The target was a RidA family protein from Pseudomonadota.

Target sequence: MSIQTSKEDTTQDVKQDTPPVSVPYAASTRAGDFVFTAGQVPRDAQRQVIGTTIEAQTAAVFDKLRAALAAHDATLAHVVKMQVFLADIADWPRFNVAYAQEMGTLSPVRTTVGASLNGVKVEIDAVAYLAPAGS

Starting minibinder sequence: QLFTEEQKKRIIENFKEFGEEQPDLLYEIAENPEQDKKFYESALESARILLNGGFSKEEIREIFIPLIKNEEYLKRFEEEFN

Modelled complex:
């Protein structure tokens, strides 16, 4: 059985002077009942930052997480683990509120740490579990 | 934006865990004036959002007072949420 990876690349219809930037990895992949996302960052197809605040960047990351999960029939409700990287840990309070707004009542286990992030305030990856039907 | 009771419970728990599990980090933040100011502004904006989302001032003080190590910032915070 081959493992199906998401076919999310950075090639998009762009009306700007710069071409889309491709990356050397898939946005998500499925391994058995699990879906793993790559670290999602708040960048567009030209690698430009989406949003100037931690709230706007968190929302952009969640949009990308939803798309990466949906490529393998998963939603945020299937997520069992989140890993969050903040460029500045001082953003943690505003991040936590924005995260709660995105997750609603969902409460996967979460790790949040400070890390060097190149020009973005937040990066998130996720692990989802899709229980097989009838198993 | 109104938070459900379950969201409120989770938000309170997450903030408590942050403050209780990383006390050295909070003091390290407080020792750097630029980072301390940014953290305080982040906490203050969060508190205002939570208040508008249906948290009481008592809940707001319980969440954030333990996180604010700078005495001048704590005074400002308490004046707004008293």
């Amino acid at each position: 059985m081959s493992i199906q990876t998401s076919k999310e690349d950075t090639t998009q219809d762009v009306k700007q002077d710069t071409p889309p930037v491709s990356v050397p990895y898939a946005a998500s992949t499925r391994a058995g009942d699990f879906v793993f996302t790559a670290g999602q960052v708040p960048r567009d197809a030209q690698r430009q930052v989406i949003g100037t605040t931690i709230e706007a960047q968190t929302a952009a990351v969640f949009d990308k997480l939803r798309a990466a999960l949906a490529a393998h029939d998963a939603t945020l409700a299937h997520v069992v683990k989140m890993q969050v990287f903040l460029a500045d840990i001082a953003d943690w309070p505003r991040f936590n509120v924005a995260y709660a707004q995105e997750m609603g009542t969902l409460s996967p286990v979460r790790t949040t740490v400070g890390a060097s992030l190149n020009g973005v305030k937040v990066e998130i990856d996720a692990v989802a579990y899709l229980a097989p039907a009838g198993s | 934006q109104l938070f459900t009771e379950e969201q409120k419970k989770r938000i309170i728990e997450n903030f408590k865990e942050f403050g209780e599990e990383q006390p050295d980090l909070l003091y390290e933040i407080a020792e750097n004036p630029e980072q301390d100011k940014k953290f305080y502004e982040s906490a203050l904006e969060s508190a205002r959002i939570l208040l508008n989302g249906g948290f009481s001032k008592e809940e707001i003080r319980e969440i954030f007072i333990p996180l604010i190590k700078n005495e001048e910032y704590l005074k400002r915070f308490e004046e707004e949420f008293n």

All structures and outcomes described here were predicted by computation and judged at the interface, not measured.

## Variant 1: p.Phe18Ser and p.Leu50Lys

With p.Phe18Ser and p.Leu50Lys, predicted binding was far weaker than for the starting design. Phe18, in the binder's first helix, had packed against target Trp92, and Leu50, in its third, against target Val97. The variant could not be reliably placed on the target. Exchanging both hydrophobic side chains for polar ones probably removed useful packing, although their effects could not be separated.

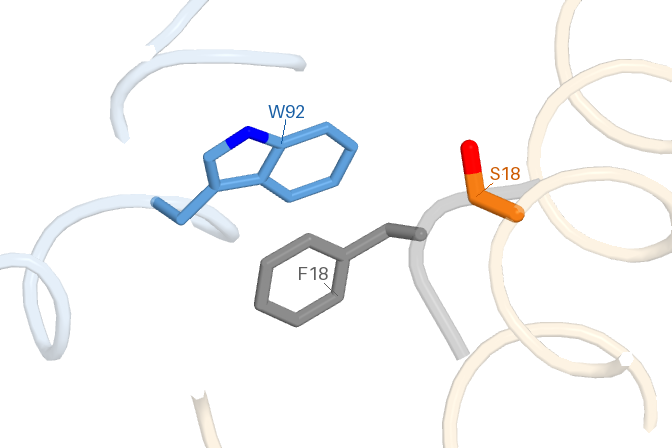
The p.Phe18Ser replacement is overlaid on the earlier pose beside target Trp92, with the old side chain gray, the new one orange and the target blue. Here and below, any dashes link polar atoms that lie close in one sampled model; the discussion ignores those that don't recur across predictions.

## Variant 2: p.Lys38Tyr and p.Ser42Trp

Together, p.Lys38Tyr and p.Ser42Trp, both in helix 3, were predicted to diminish binding greatly. Binder Lys38 had formed salt bridges with target Asp88 and Asp91, while binder Ser42 had hydrogen-bonded to the backbone of target Ala90 and Arg94. No dependable binding arrangement emerged. Lost charge pairing, crowding at the serine's position, or both may have been responsible.

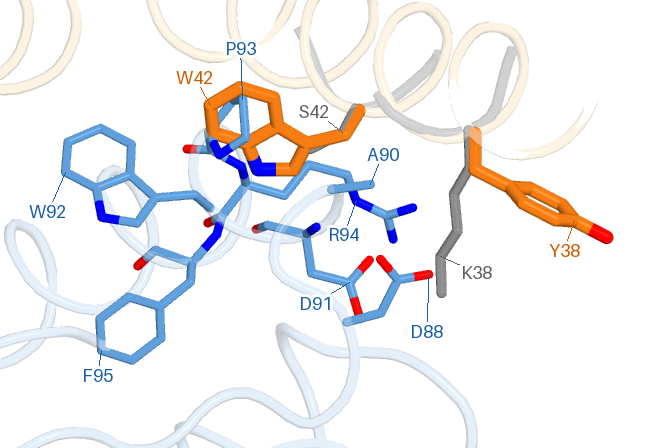
The p.Lys38Tyr and p.Ser42Trp replacements are overlaid on the earlier pose near target Asp88, Ala90, Asp91 and Arg94.

## Variant 3: p.Asn14Tyr and p.Ser42Pro

The variant carrying p.Asn14Tyr and p.Ser42Pro was a much poorer predicted binder. Asn14, in helix 1, had only grazed target Trp92, Asn96 and Arg110, and the variant's placement was too uncertain to show new contacts. Proline lacks serine's hydroxyl and tends to disrupt helices, a plausible cause, but the tyrosine may also have contributed.

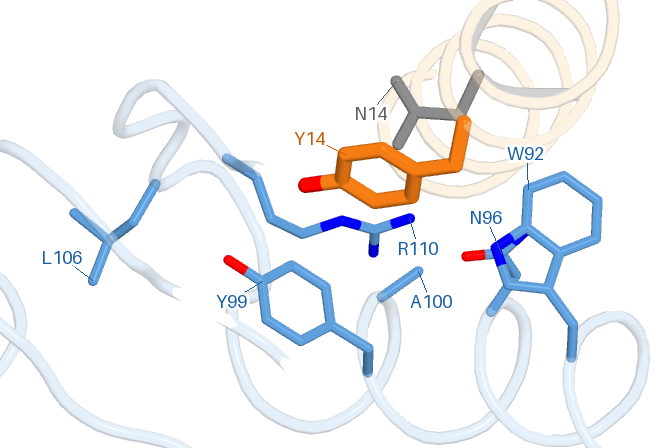
The p.Asn14Tyr replacement is shown with target Trp92, Asn96 and Arg110.

## Variant 4: p.Phe39Tyr

Predicted binding was weaker with p.Phe39Tyr. Phe39, in helix 3, had rested on target Ala90 and Pro93, whereas the tyrosine variant yielded no trustworthy model of the complex. The added hydroxyl may have lacked room or a hydrogen-bonding partner in this nonpolar setting.

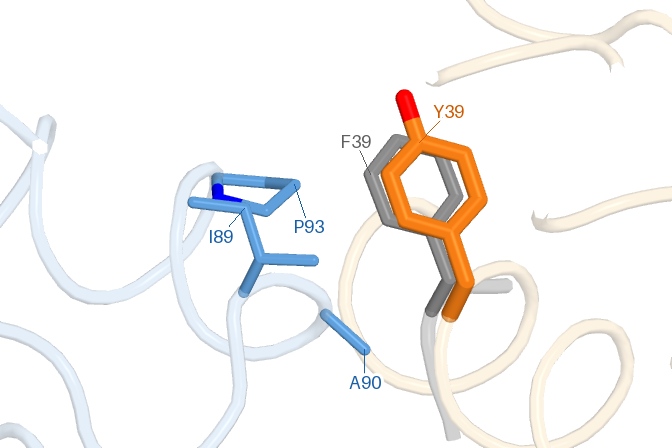
The p.Phe39Tyr replacement is shown with target Ile89, Ala90 and Pro93.

## Variant 5: p.Asn14Gln

The p.Asn14Gln replacement was predicted to boost binding greatly. Where the asparagine had made only glancing contacts, the glutamine packed against target Asn96 and hydrogen-bonded to it. Its extra methylene group apparently brought the amide within reach of this partner. The variant became the current lead.

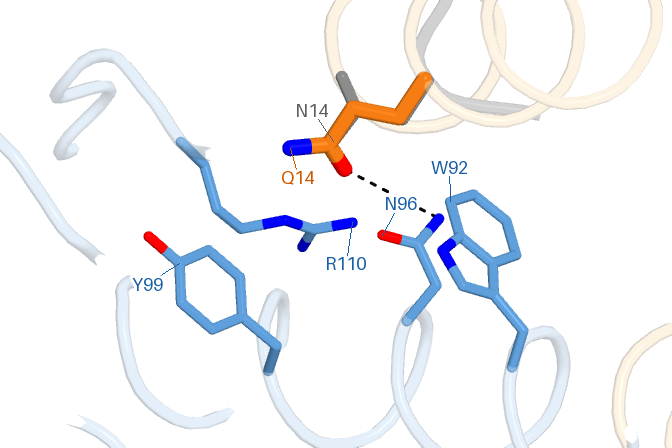
The p.Asn14Gln replacement is shown with target Trp92, Asn96, Tyr99 and Arg110.

## Variant 6: p.Thr4Ser and p.Ser46Ala

Adding p.Thr4Ser and p.Ser46Ala made predicted binding stronger. Binder residue 4, in the opening loop, only brushed target Thr105 before and after. In helix 3, Ala46 kept the packing on target Pro93 but gave up the serine's hydrogen bonds to the backbone of Pro93 and Arg94. Binder Glu45 lost both a salt bridge with target Arg94 and an unfavorable approach to target Glu55.

These contacts did not clearly explain the gain. Alanine's preference for helices may have helped, but neither replacement was tested alone. Both joined Gln14 in the current lead.

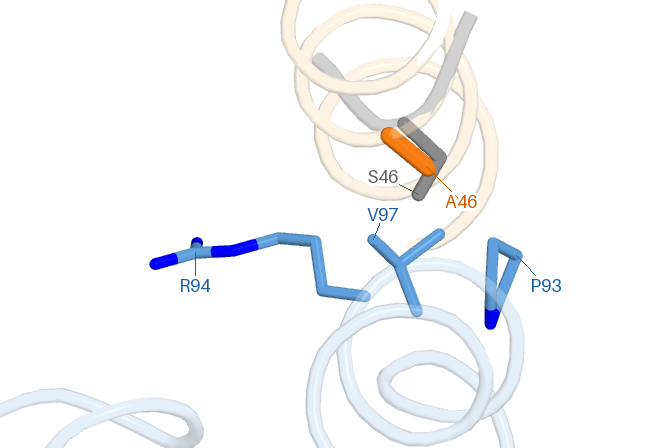
The p.Ser46Ala replacement is shown with target Pro93, Arg94 and Val97.

## Variant 7: p.Glu6Asn and p.Leu50Asp

Combining p.Glu6Asn with p.Leu50Asp gave a poorer predicted binder than the current lead. Asn6, in helix 1, packed on target Thr105 as the glutamate had, but Asp50 largely lost the leucine's contact with target Val97. Binder Phe3 now reached that valine, and binder Gln14 switched its hydrogen bond from target Asn96 to Arg110. A short, charged side chain probably suited Val97 poorly, though its effect was not isolated.

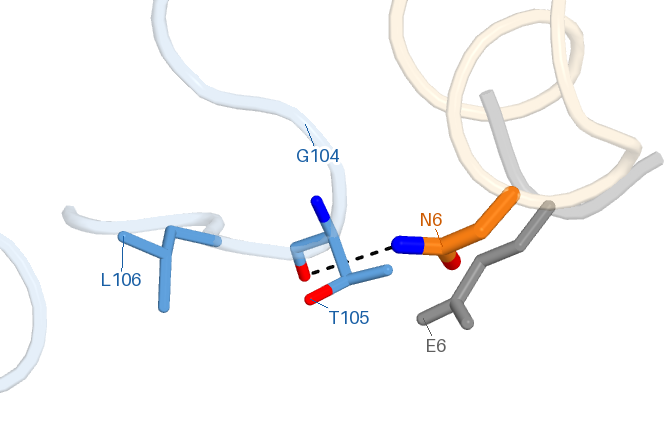
The p.Glu6Asn replacement is shown with target Gly104, Thr105 and Leu106.

## Variant 8: p.Gln1His

Predicted binding was essentially unchanged by p.Gln1His. In the current lead, the N-terminal glutamine had no consistent contact with the target, whereas histidine packed against target Gln101. A contact at a probably mobile chain end seemed to add little, and the replacement was not kept.

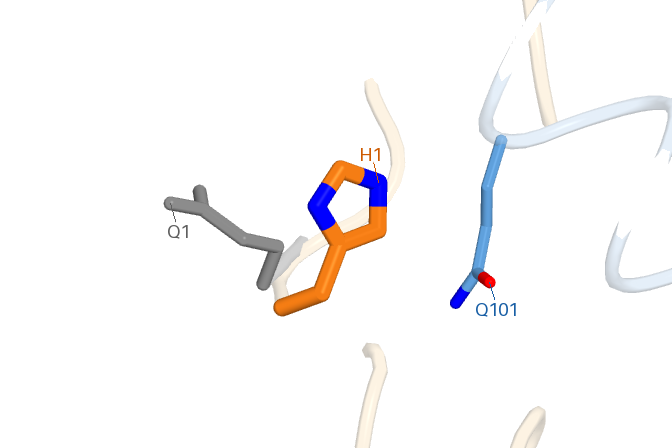
The p.Gln1His replacement is shown with target Gln101.

## Variant 9: p.Tyr40Phe

The p.Tyr40Phe variant was a comparable predicted binder to the current lead. Neither side chain at this helix 3 position steadily engaged the target, which may explain why the hydroxyl was dispensable. Binder Lys38 gained packing on target Asp88 and Ala90 without evident benefit, and Tyr40 was retained.

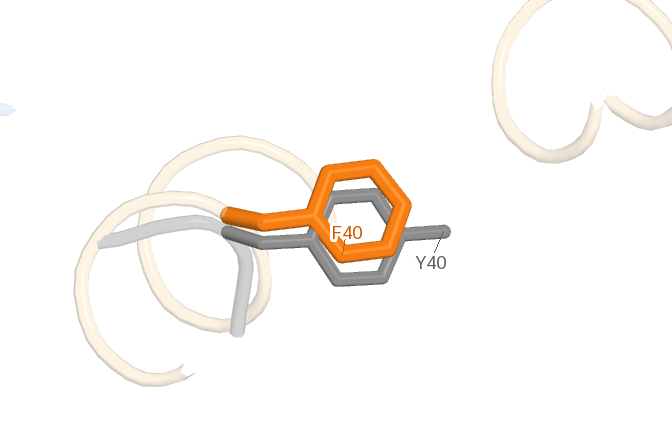
The p.Tyr40Phe replacement is shown, with no target residue close enough to be drawn.

## Variant 10: p.Lys38Val and p.Ile49Tyr

Introducing p.Lys38Val and p.Ile49Tyr into helix 3 was predicted to diminish binding sharply. Binder Lys38 had paired with target Asp88, and binder Ile49 had packed on target Val97. The variant adopted a different pose, with Val38 against target Tyr99 and Ser107. Tyr49 lay against target Ile89 and Val113 and hydrogen-bonded to the backbone of Gly114. These new contacts apparently did not compensate for leaving the original arrangement.

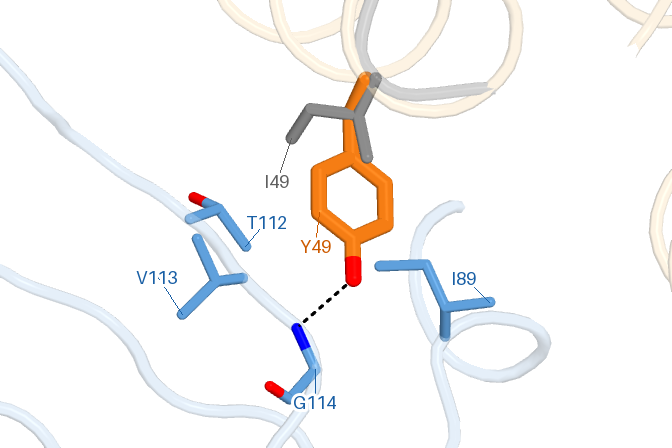
The p.Ile49Tyr replacement is shown near target Ile89, Val113 and Gly114, with the old binder overlaid on the new pose.

## Variant 11: p.Lys38Ala and p.Ser42Ile

Predicted binding became much weaker with p.Lys38Ala and p.Ser42Ile, and the binder's position on the target was unresolved. Alanine could not reproduce the salt bridge to target Asp88, nor isoleucine the hydrogen bonds to the backbone of target Ala90 and Arg94. Either loss could have mattered.

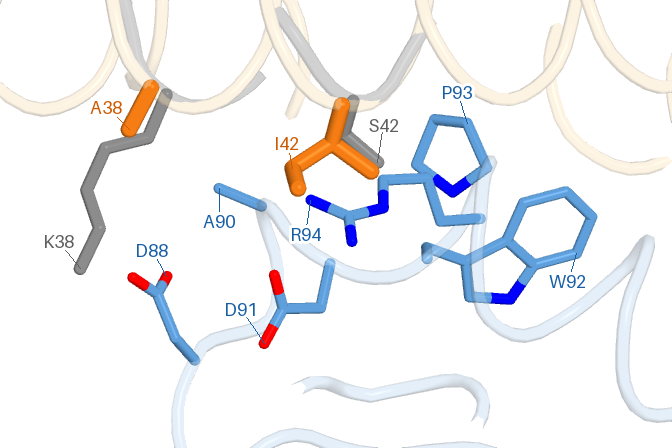
The p.Lys38Ala and p.Ser42Ile replacements are overlaid on the earlier pose near target Asp88, Ala90, Pro93 and Arg94.

## Variant 12: p.Phe18Lys

The p.Phe18Lys replacement produced a poorer predicted binder. Lysine still packed on target Trp92 and also reached target Arg110. Elsewhere, binder Phe39 and Leu67 gained contact with Trp92, and binder Gln14 with target Tyr99. The decline despite added contacts suggested that an aromatic ring suited the tryptophan better than a flexible, positive side chain beside an arginine.

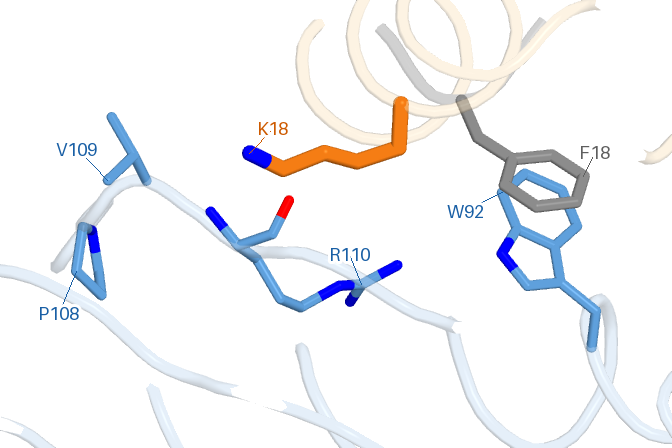
The p.Phe18Lys replacement is shown near target Trp92 and Arg110, with the old binder overlaid on the new pose.

## Variant 13: p.Ser42Trp

On its own, p.Ser42Trp made predicted binding far weaker and left no credible docked arrangement. The serine had nestled against target Pro93 and Arg94 while hydrogen-bonding to the target backbone. Since Lys38 remained, replacing binder residue 42 was sufficient for a large loss. Together with the proline and isoleucine variants, this suggested a tight site suited to a small hydrogen-bond donor.

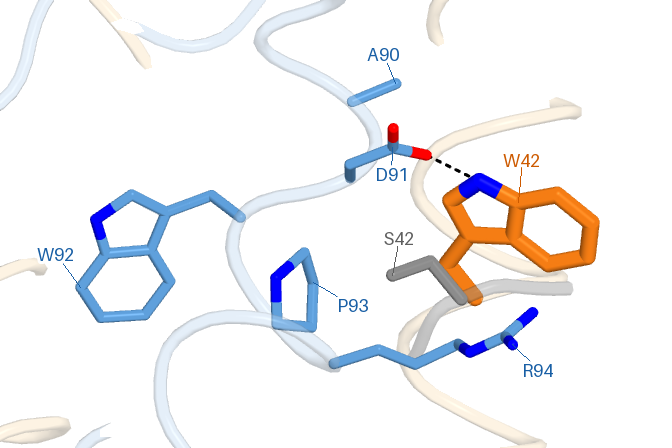
The p.Ser42Trp replacement is shown with target Ala90, Pro93 and Arg94.

## Variant 14: p.Phe64Trp

In helix 4, p.Phe64Trp was predicted to diminish binding. Both rings made only marginal contact with target Pro93, but binder Gln14 lost its hydrogen bond to target Asn96. The larger ring may have disturbed the binder's own packing and thereby shifted helix 1.

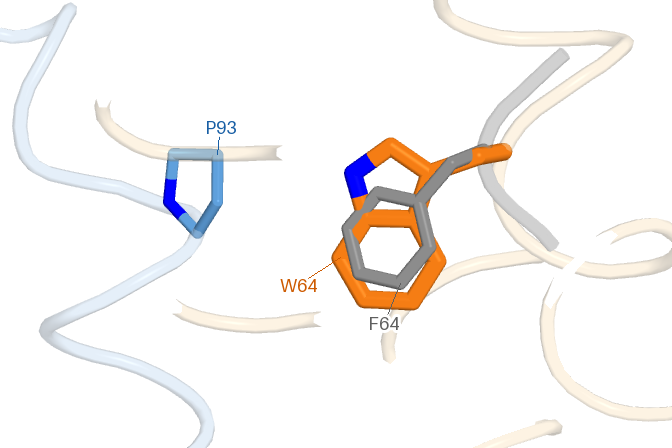
The p.Phe64Trp replacement is shown with target Pro93.

## Variant 15: p.Phe15Met

The variant with p.Phe15Met was a poorer predicted binder. Phe15, in helix 1, had spanned target Trp92, Pro93, Asn96 and Val97, and methionine kept all of these except Val97. Binder Lys38 gained packing on target Ala90, but the hydrogen bond from binder Gln14 to Asn96 disappeared. The broad, rigid ring probably filled this surface better and helped position its neighbor.

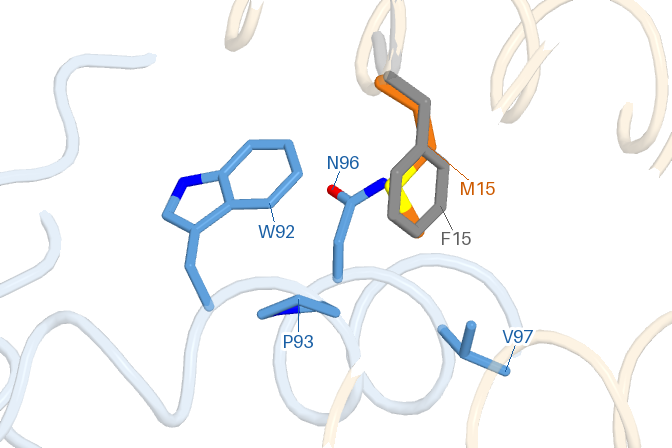
The p.Phe15Met replacement is shown with target Trp92, Pro93, Asn96 and Val97.

## Variant 16: p.Arg10Ile

With p.Arg10Ile, predicted binding was stronger. Arg10, in helix 1, had packed against target Ser107 and hydrogen-bonded to it. Isoleucine gave up that bond but packed on both Thr105 and Ser107. A compact, branched side chain may have fitted this target loop better than a long, flexible, charged one. The replacement was carried forward.

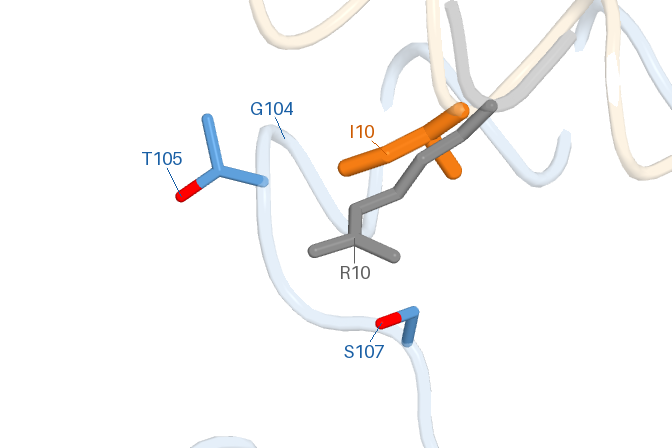
The p.Arg10Ile replacement is shown with target Gly104, Thr105 and Ser107.

## The resulting design

The best design was variant 16, which combined p.Thr4Ser, p.Arg10Ile, p.Asn14Gln and p.Ser46Ala. Its interface was confidently modelled, and its predicted binding was far stronger than that of the starting design.

Final sequence: QLFSEEQKKIIIEQFKEFGEEQPDLLYEIAENPEQDKKFYESALEAARILLNGGFSKEEIREIFIPLIKNEEYLKRFEEEFN

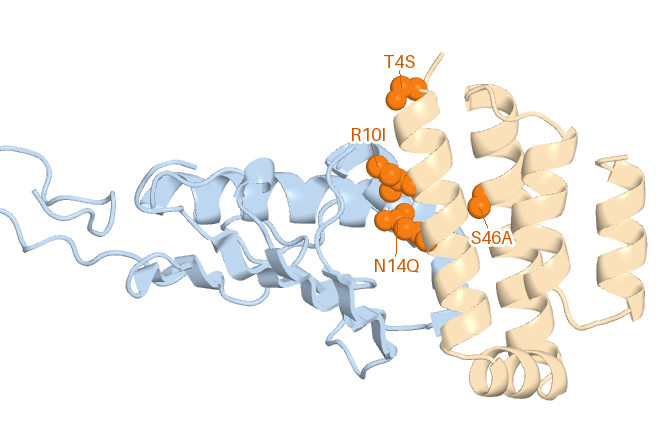
The whole final complex is shown with the target pale blue, the binder pale orange and the side chains that differ from the start as orange spheres.

## What the predictions favored

The predictions favored close nonpolar packing on the target's helical surface around Trp92, Pro93 and Val97, with phenylalanine at binder positions 15, 18 and 39. They also favored precisely placed polar groups: Gln14 reaching target Asn96, and a small Ser42 bonding to the backbone of target Ala90 and Arg94. Isoleucine at binder position 10 suited the target loop at Thr105 and Ser107.

Evidence from paired replacements was less certain. It supported keeping binder Lys38 opposite target Asp88 and the hydrophobic binder residues Ile49 and Leu50 over target Val97, and it showed that alanine was acceptable at binder position 46.

The predictions argued against bulk at binder position 42, a hydroxyl on the ring at 39, flexible or charged substitutes for the rings at 15 and 18, and a larger ring at 64. Additional contacts alone did not ensure stronger predicted binding, and every variant that lost the hydrogen bond between binder Gln14 and target Asn96 was a poorer predicted binder.